The target was a PRC-barrel domain-containing protein, and its site was a patch of charged strands beside a hydrophobic loop. The binder was a nanobody, numbered here sequentially rather than by an antibody scheme. All structures and changes in binding were computed, not measured.

Target sequence: MSDSIWGYQPTTGHTAGTDLIGYKVEATDGSIGKVDKHSDDVNSSYLVVDTGVWIFGKHVLLPAGTVKTVDQAERKIYVDLTKEQIKDSPEFDKDKHAGDAGYHEQVGSYYQSHRRV

Starting nanobody: ELQLVESGGGLVQAGGSLTVSCAASGFTISDYNMGWSRQAPGKERELVAMILSDGSIFYADTVEGRFTISRDNAKNTLYLQMNSLKPEDTAMYYCVAKEGSDILTLSSPDNYWGQGTQVTVSG

Predicted structure:
Amino acid sequence: MSDSIWGYQPTTGHTAGTDLIGYKVEATDGSIGKVDKHSDDVNSSYLVVDTGVWIFGKHVLLPAGTVKTVDQAERKIYVDLTKEQIKDSPEFDKDKHAGDAGYHEQVGSYYQSHRRV
Amino acid sequence: ELQLVESGGGLVQAGGSLTVSCAASGFTISDYNMGWSRQAPGKERELVAMILSDGSIFYADTVEGRFTISRDNAKNTLYLQMNSLKPEDTAMYYCVAKEGSDILTLSSPDNYWGQGTQVTVSG
């Protein structure tokens, strides 16, 4: 019936406990940055991505359910989203929103609508 | 061996100007993506300005229009000219470098960092 956007899909190749910090994150249409922090908590798995020059000075939060592939050999993570879709997501404030259930609900709802496409 | 040495920090009144410098040795700065970050007490580090090896320049929204990043390739030195300073600009300012073929982010564990120079804006 419903899937948790906050969990890695079985097809990703993700291994629990792998340190993903510094992995390059690739949208369908280009690089979006590198992983700054991540959570592997059950039903609350996500990446926080430092966007580098793309949205300079900003981070984005990606629920784990948006991840298509984790490539450990190349240290890359592919997400099944465009850069526009990520840029249009609810704005993430790394000082306020980590661990904020209201923000997580908001961003989860946003990405669940895109996951169905 | 790679070194980055910042200088030029100090105490300045709000509305004032200050230039900080970063002297690089052991590499050619034009081959690197170079940046300035800052860390205020009790806050995480943030990137404020970046100049890529290809010459592209980026600023954080909080400093755009007030700060100017530049480099002097002959002196192998990076600069940050800070105008219209505010108390909120008070921080330790760090020079950071990453090889030009790679993305510069604060989260990269193999960035090269200076020791920092303190900028304090009173008023």
């Amino acid at each position: 019936m419903s899937d948790s956007i906050w969990g890695y899909q079985p097809t990703t190749g993700h291994t629990a406990g792998t340190d993903l910090i510094g992995y390059k994150v690739e949208a369908t249409d280009g690089s979006i940055g590198k992983v700054d922090k991540h959570s592997d908590d059950v039903n609350s798995s996500y990446l926080v991505v430092d966007t580098g020059v793309w949205i300079f000075g900003k981070h984005v939060l990606l629920p784990a359910g948006t991840v298509k592939t984790v490539d450990q050999a190349e240290r890359k993570i592919y997400v099944d989203l465009t850069k526009e879709q990520i840029k249009d997501s609810p704005e993430f404030d790394k000082d306020k929103h980590a661990g904020d259930a209201g923000y997580h609900e908001q961003v989860g709802s946003y990405y669940q609508s895109h996951r169905r496409v | 061996e790679l070194q980055l040495v910042e200088s030029g920090g100090g105490l300045v009144q709000a509305g004032g100007s200050l230039t900080v410098s970063c002297a690089a040795s052991g590499f050619t700065i034009s081959d690197y993506n170079m940046g300035w970050s800052r860390q205020a007490p009790g806050k995480e580090r943030e990137l404020v300005a970046m100049i890529l090896s290809d010459g592209s320049i980026f600023y954080a929204d909080t400093v755009e229009g007030r700060f100017t990043i530049s480099r002097d390739n002959a002196k192998n030195t990076l600069y940050l000219q800070m105008n219209s300073l505010k108390p909120e600009d008070t921080a330790m300012y760090y020079c950071v470098a990453k090889e030009g073929s790679d993305i510069l982010t604060l989260s990269s564990p193999d960035n090269y960092w200076g020791q920092g120079t303190q900028v304090t804006v009173s008023g």

Initially, the binder's framework Leu47 rested on target Phe56, while Met50 and Phe58 of CDR2 covered target Val53 and Phe56. CDR3 lay along target Lys24, Lys34, Asp36 and Asp50. Each variant was made by mutating the best nanobody so far, termed the parent, which was replaced only when a variant surpassed it.

With leucine in place of Phe58, the predicted result was a loss of binding relative to the parent. The aromatic ring had lain against target Val53 and Phe56, and the variant could not be placed reliably, suggesting that leucine fitted this patch less well.

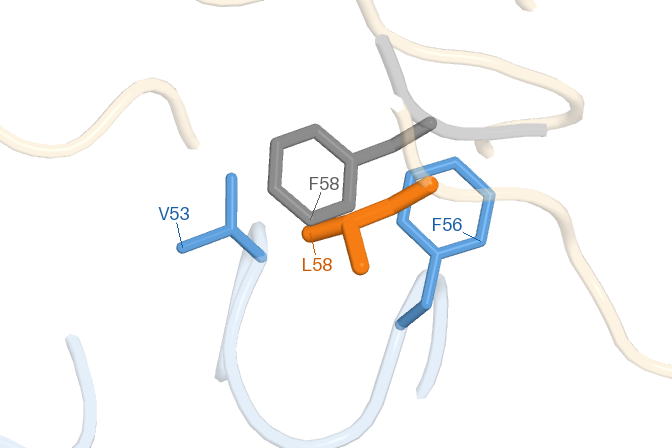
Leucine (orange) in place of Phe58 (gray), with target Val53 and Phe56 (blue). Here and below, any dashes link polar atoms that lie close in one sampled model; the discussion ignores those that don't recur across predictions.

For asparagine in place of Leu52, isoleucine in place of Tyr59 and tyrosine in place of Leu106, the computed outlook was negative. Leu52 and Tyr59 had only grazed the target, whereas Leu106 had made a backbone hydrogen bond to target Asp50. No dependable pose emerged to distinguish their effects.

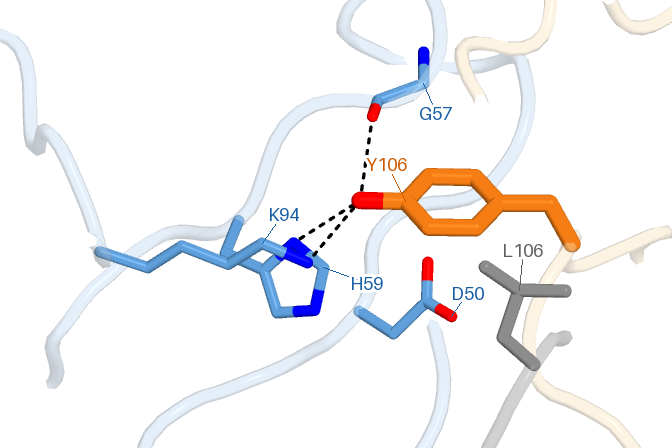
Tyrosine in place of Leu106, with target Asp50, Gly57, His59 and Lys94.

Asparagine in place of Ser107 appeared to improve predicted binding, and this variant became the parent. Serine had merely rested against target Asp36, whereas asparagine formed a hydrogen bond with it, probably because the longer side chain brought a donor within reach of the carboxylate.

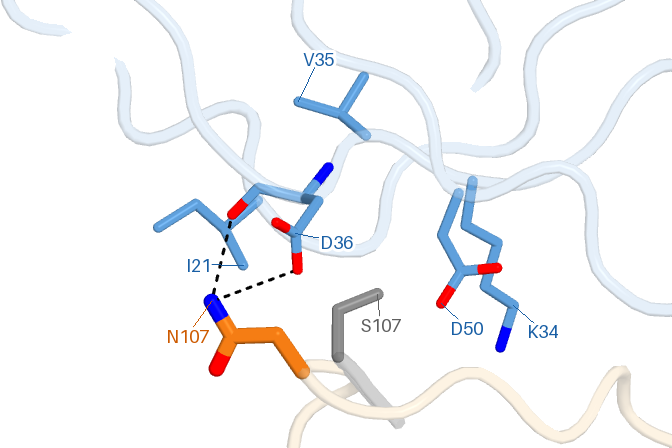
Asparagine in place of Ser107, with target Lys34, Asp36 and Asp50.

Tyrosine in place of Leu52 resulted in a large predicted loss. Leucine had only brushed target Val53, and the variant had no reliable pose, so the contacts left the size of the penalty unexplained.

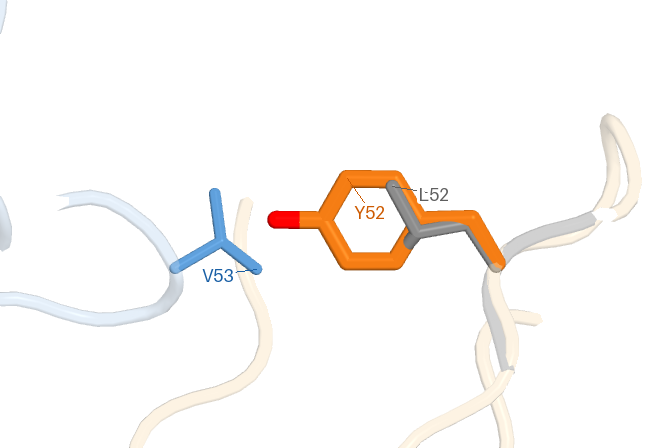
Tyrosine in place of Leu52, overlaid on the parent's pose beside target Val53.

The computed outlook for histidine in place of Phe58 was neutral, and the parent was retained. Histidine lay against target Val53 and Phe56 as phenylalanine had. Considered alongside leucine, this suggested that a flat ring mattered more than hydrophobicity alone.

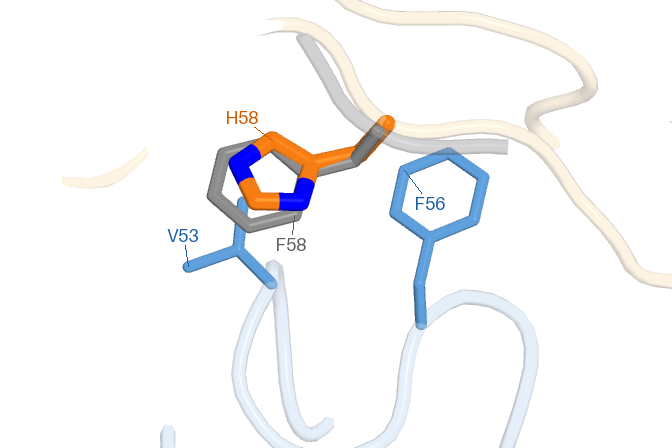
Histidine in place of Phe58, with target Val53 and Phe56.

Asparagine in place of Asp102, valine in place of Leu104 and alanine in place of Ser108 together appeared to impair predicted binding severely, leaving no credible pose. Target Lys34 had received a salt bridge from Asp102 and a hydrogen bond from Ser108, and removing both the charge and the hydroxyl was plausibly costly.

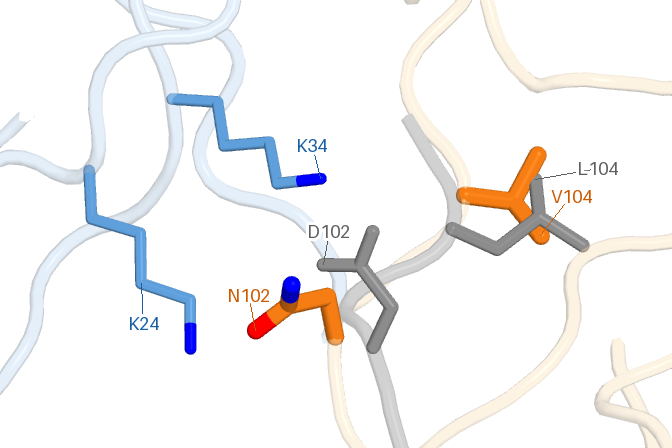
Asparagine in place of Asp102 and valine in place of Leu104, overlaid on the parent's pose with target Lys24 and Lys34.

For threonine in place of Phe58, tyrosine in place of Ile103 and histidine in place of Leu106, the result was a large computed loss. The mutations spanned both parts of the interface, since Phe58 had covered the target's hydrophobic loop, while Ile103 and Leu106 had made backbone hydrogen bonds to target Lys34 and Asp50, respectively. The new arrangement was uncertain.

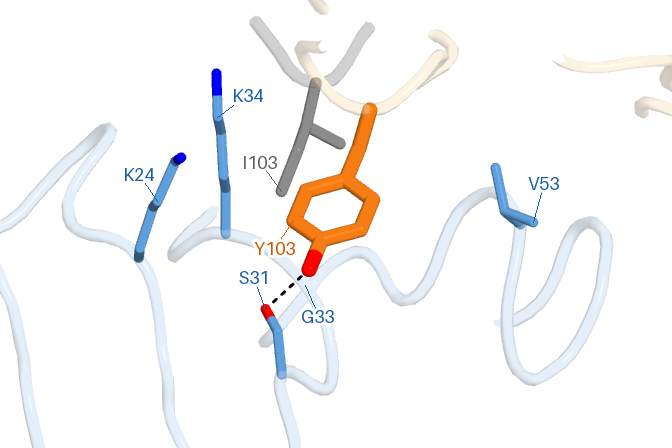
Tyrosine in place of Ile103, with target Lys24, Gly33 and Lys34.

With tyrosine in place of Pro109, the predicted outlook was unfavorable. Proline had lightly touched target Ile21 and Gly22, whereas tyrosine found no lasting contact. Proline's rigidity may have helped to shape CDR3.

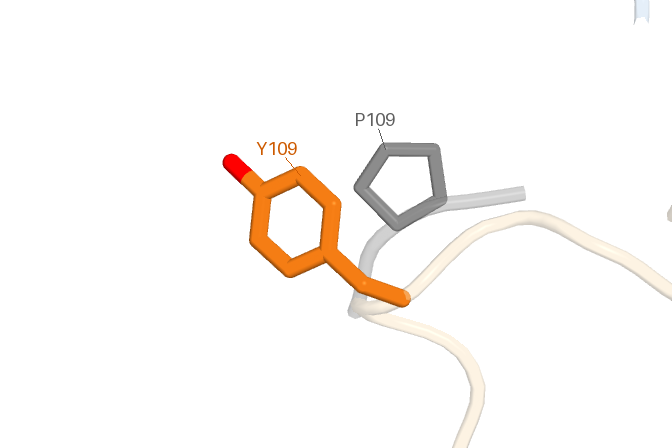
Tyrosine in place of Pro109, with the parent overlaid on the variant's pose.

Histidine in place of both Leu104 and Thr105, with tryptophan in place of Ser108, appeared to weaken modelled binding. Thr105 had nestled against target Lys34 and Asp50, and Ser108 had bonded to that lysine. Larger rings may have crowded this region, although no trustworthy pose was available to confirm it.

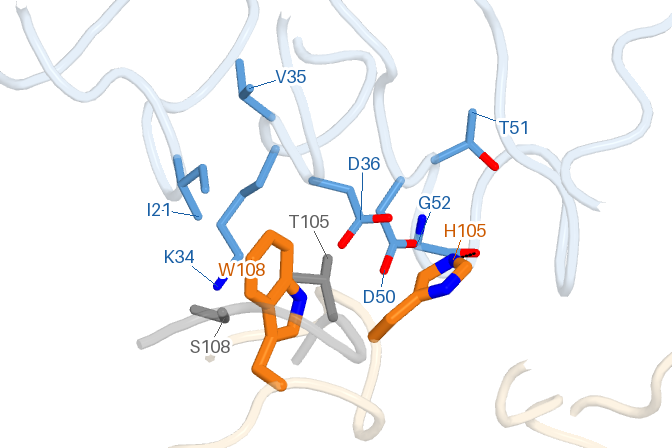
Histidine in place of Thr105 and tryptophan in place of Ser108, with target Lys34, Asp36 and Asp50.

Glutamine in place of Asp102 produced a large predicted loss relative to the parent. The neutral amide could not reproduce the salt bridge to target Lys34, and the binder's placement became uncertain. This single mutation pointed to a need for negative charge, though the added length could also have mattered.

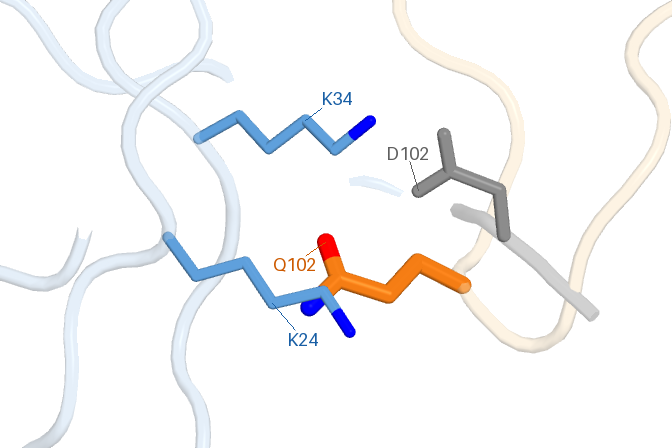
Glutamine in place of Asp102, overlaid on the parent's pose with target Lys24 and Lys34.

The computed outlook for tyrosine in place of Met50, asparagine in place of Thr105 and methionine in place of Pro109 was strongly negative. Met50 had contacted the target's hydrophobic loop and Thr105 its charged strands, but no convincing pose showed whether either contact survived.

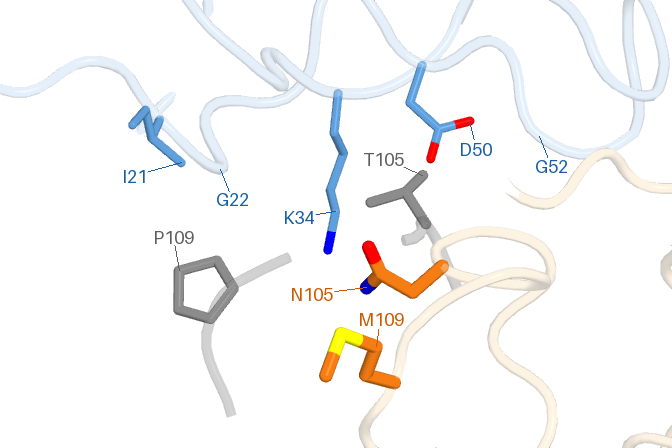
Asparagine in place of Thr105 and methionine in place of Pro109, with target Ile21, Lys34 and Asp50.

Histidine in place of Phe58, asparagine in place of Lys98 and serine in place of Asn107 appeared to reduce predicted binding greatly, and the pose was unresolved. Histidine alone had been tolerated, so suspicion fell on losing Asn107's hydrogen bond to target Asp36, on Asn98, or on the combination.

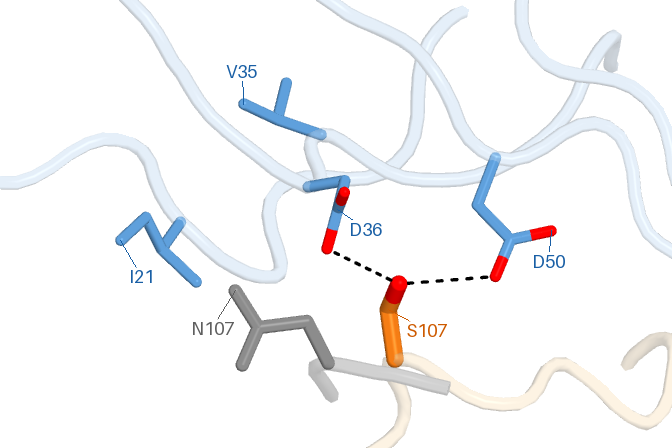
Serine in place of Asn107, with target Val35, Asp36 and Asp50.

With valine in place of Met50, histidine in place of Phe58 and threonine in place of Lys98, the result was a large predicted gain, and all three were carried forward. Val50 and His58 preserved the packing against target Val53 and Phe56. Lys98 had held a positive charge near target Lys34, whereas Thr98 made no persistent contact. That target lysine gained a salt bridge with binder Asp110 and lost its backbone hydrogen bond with binder Ile103. Relief of repulsion was a plausible explanation, but no variant isolated it.

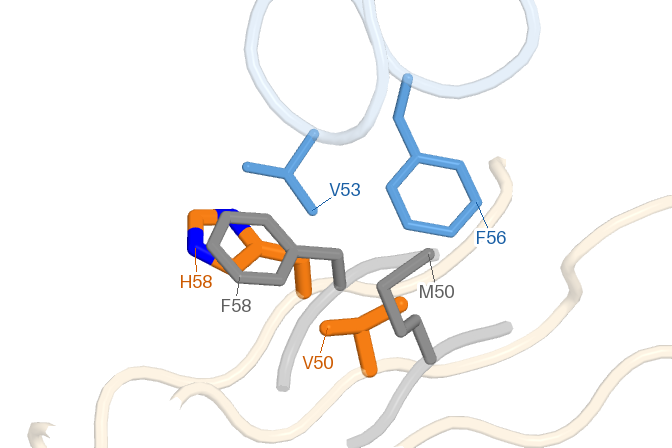
Valine in place of Met50 and histidine in place of Phe58, with target Val53 and Phe56.

For serine in place of Thr105, the modelled outlook was negative against this new parent. Serine kept the contacts with target Lys34 and Asp50 and even added a hydrogen bond to the latter, while binder Leu52 settled against target Val53. The contacts did not explain the loss, although threonine's methyl group may have steadied the loop.

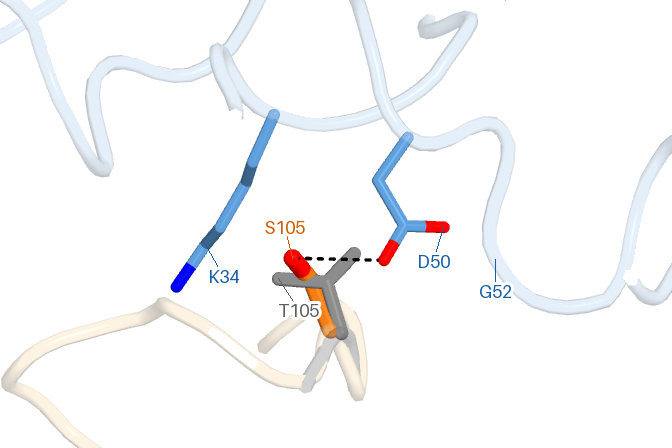
Serine in place of Thr105, with target Lys34, Asp50 and Gly52.

Arginine in place of Leu104 appeared to impair computed binding sharply. Leucine had only skimmed target Gly52, and the variant lacked a dependable pose. A long, positive side chain may have been poorly accommodated near the target's lysines.

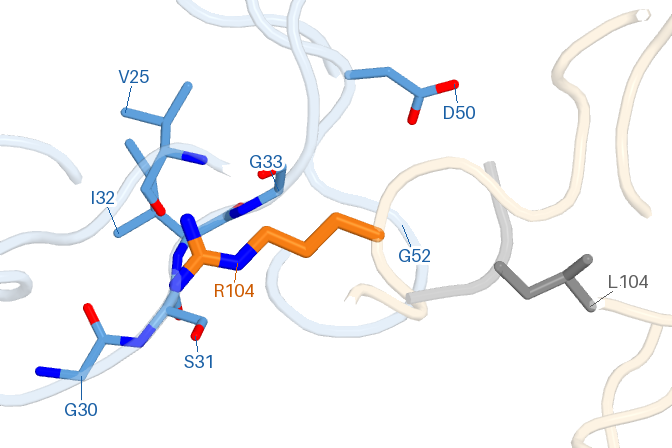
Arginine in place of Leu104, overlaid on the parent's pose with target Ile32, Gly33, Asp50 and Gly52.

Methionine in place of Val50, alanine in place of His58 and aspartate in place of Ser101 gave a predicted loss. Methionine additionally reached target Gly52, binder Leu52 met target Val53, and binder Ile103 regained its backbone hydrogen bond, while position 101 remained peripheral. Alanine, however, touched target Phe56 without reaching Val53, consistent with a preference for a ring at position 58.

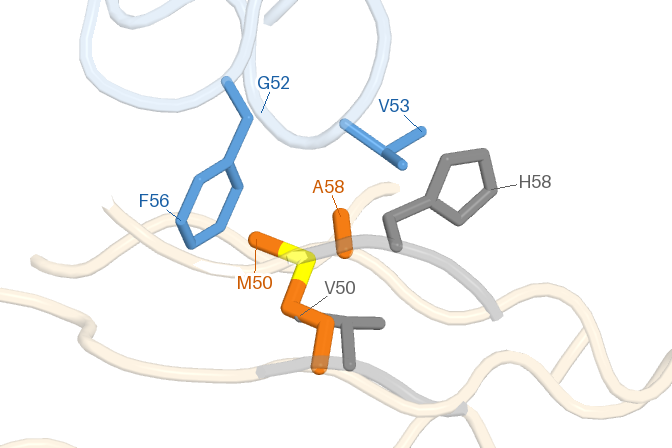
Methionine in place of Val50 and alanine in place of His58, with target Gly52, Val53 and Phe56.

For phenylalanine in place of Tyr32, asparagine in place of Thr98 and serine in place of Asn107, the predicted outlook was very poor, with no reliable pose. Only Asn107 had contacted the target steadily, bonding to both the backbone and side chain of Asp36. Asn98 and Ser107 had also occurred together in an earlier large loss, so their contributions remained entangled.

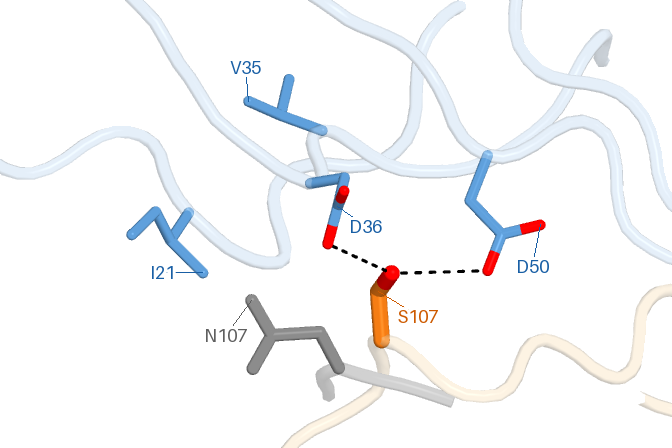
Serine in place of Asn107, with target Ile21, Val35, Asp36 and Asp50.

Arginine in place of Pro109 appeared to weaken predicted binding. Proline had made glancing contact with target Ile21, Gly22 and Arg75, whereas arginine brought a positive charge close to Arg75, probably causing repulsion.

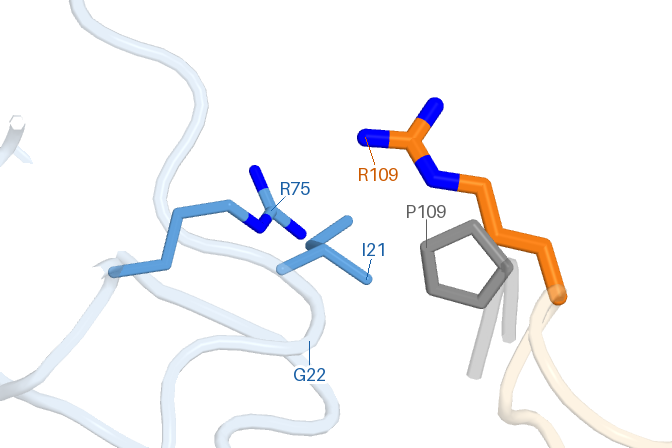
Arginine in place of Pro109, with target Ile21, Gly22 and Arg75.

The best design overall carried valine in place of Met50, histidine in place of Phe58, threonine in place of Lys98 and asparagine in place of Ser107. It was predicted to bind far better than the starting nanobody, with moderate confidence in its interface.

Final nanobody: ELQLVESGGGLVQAGGSLTVSCAASGFTISDYNMGWSRQAPGKERELVAVILSDGSIHYADTVEGRFTISRDNAKNTLYLQMNSLKPEDTAMYYCVATEGSDILTLNSPDNYWGQGTQVTVSG

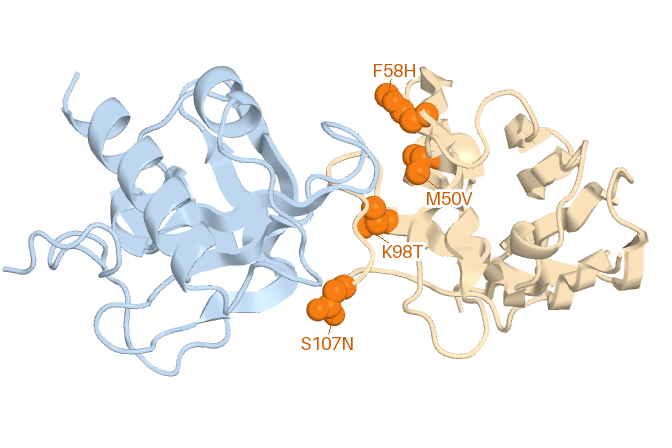
The final complex, with the target pale blue, the binder pale orange and the mutated side chains as orange spheres.

Taken together, the predictions favored a binder that met the target's charged strands with an acidic, polar CDR3. Asp102 paired with target Lys24 and Lys34, and binder Asp110 and Ser108 also engaged Lys34. Asn107 supplied an amide for target Asp36, while binder Thr105 and the Leu106 backbone met target Asp50. The target's Val53 and Phe56 loop was best covered by binder Leu47, Val50 and Ala60, with a flat ring at position 58. The predictions argued against neutralizing binder Asp102, placing positive charge near target Lys34 or Arg75, and shortening binder Thr105. They also disfavored larger side chains in place of binder Leu52, Leu104 and Pro109, however slight the contacts of those residues seemed.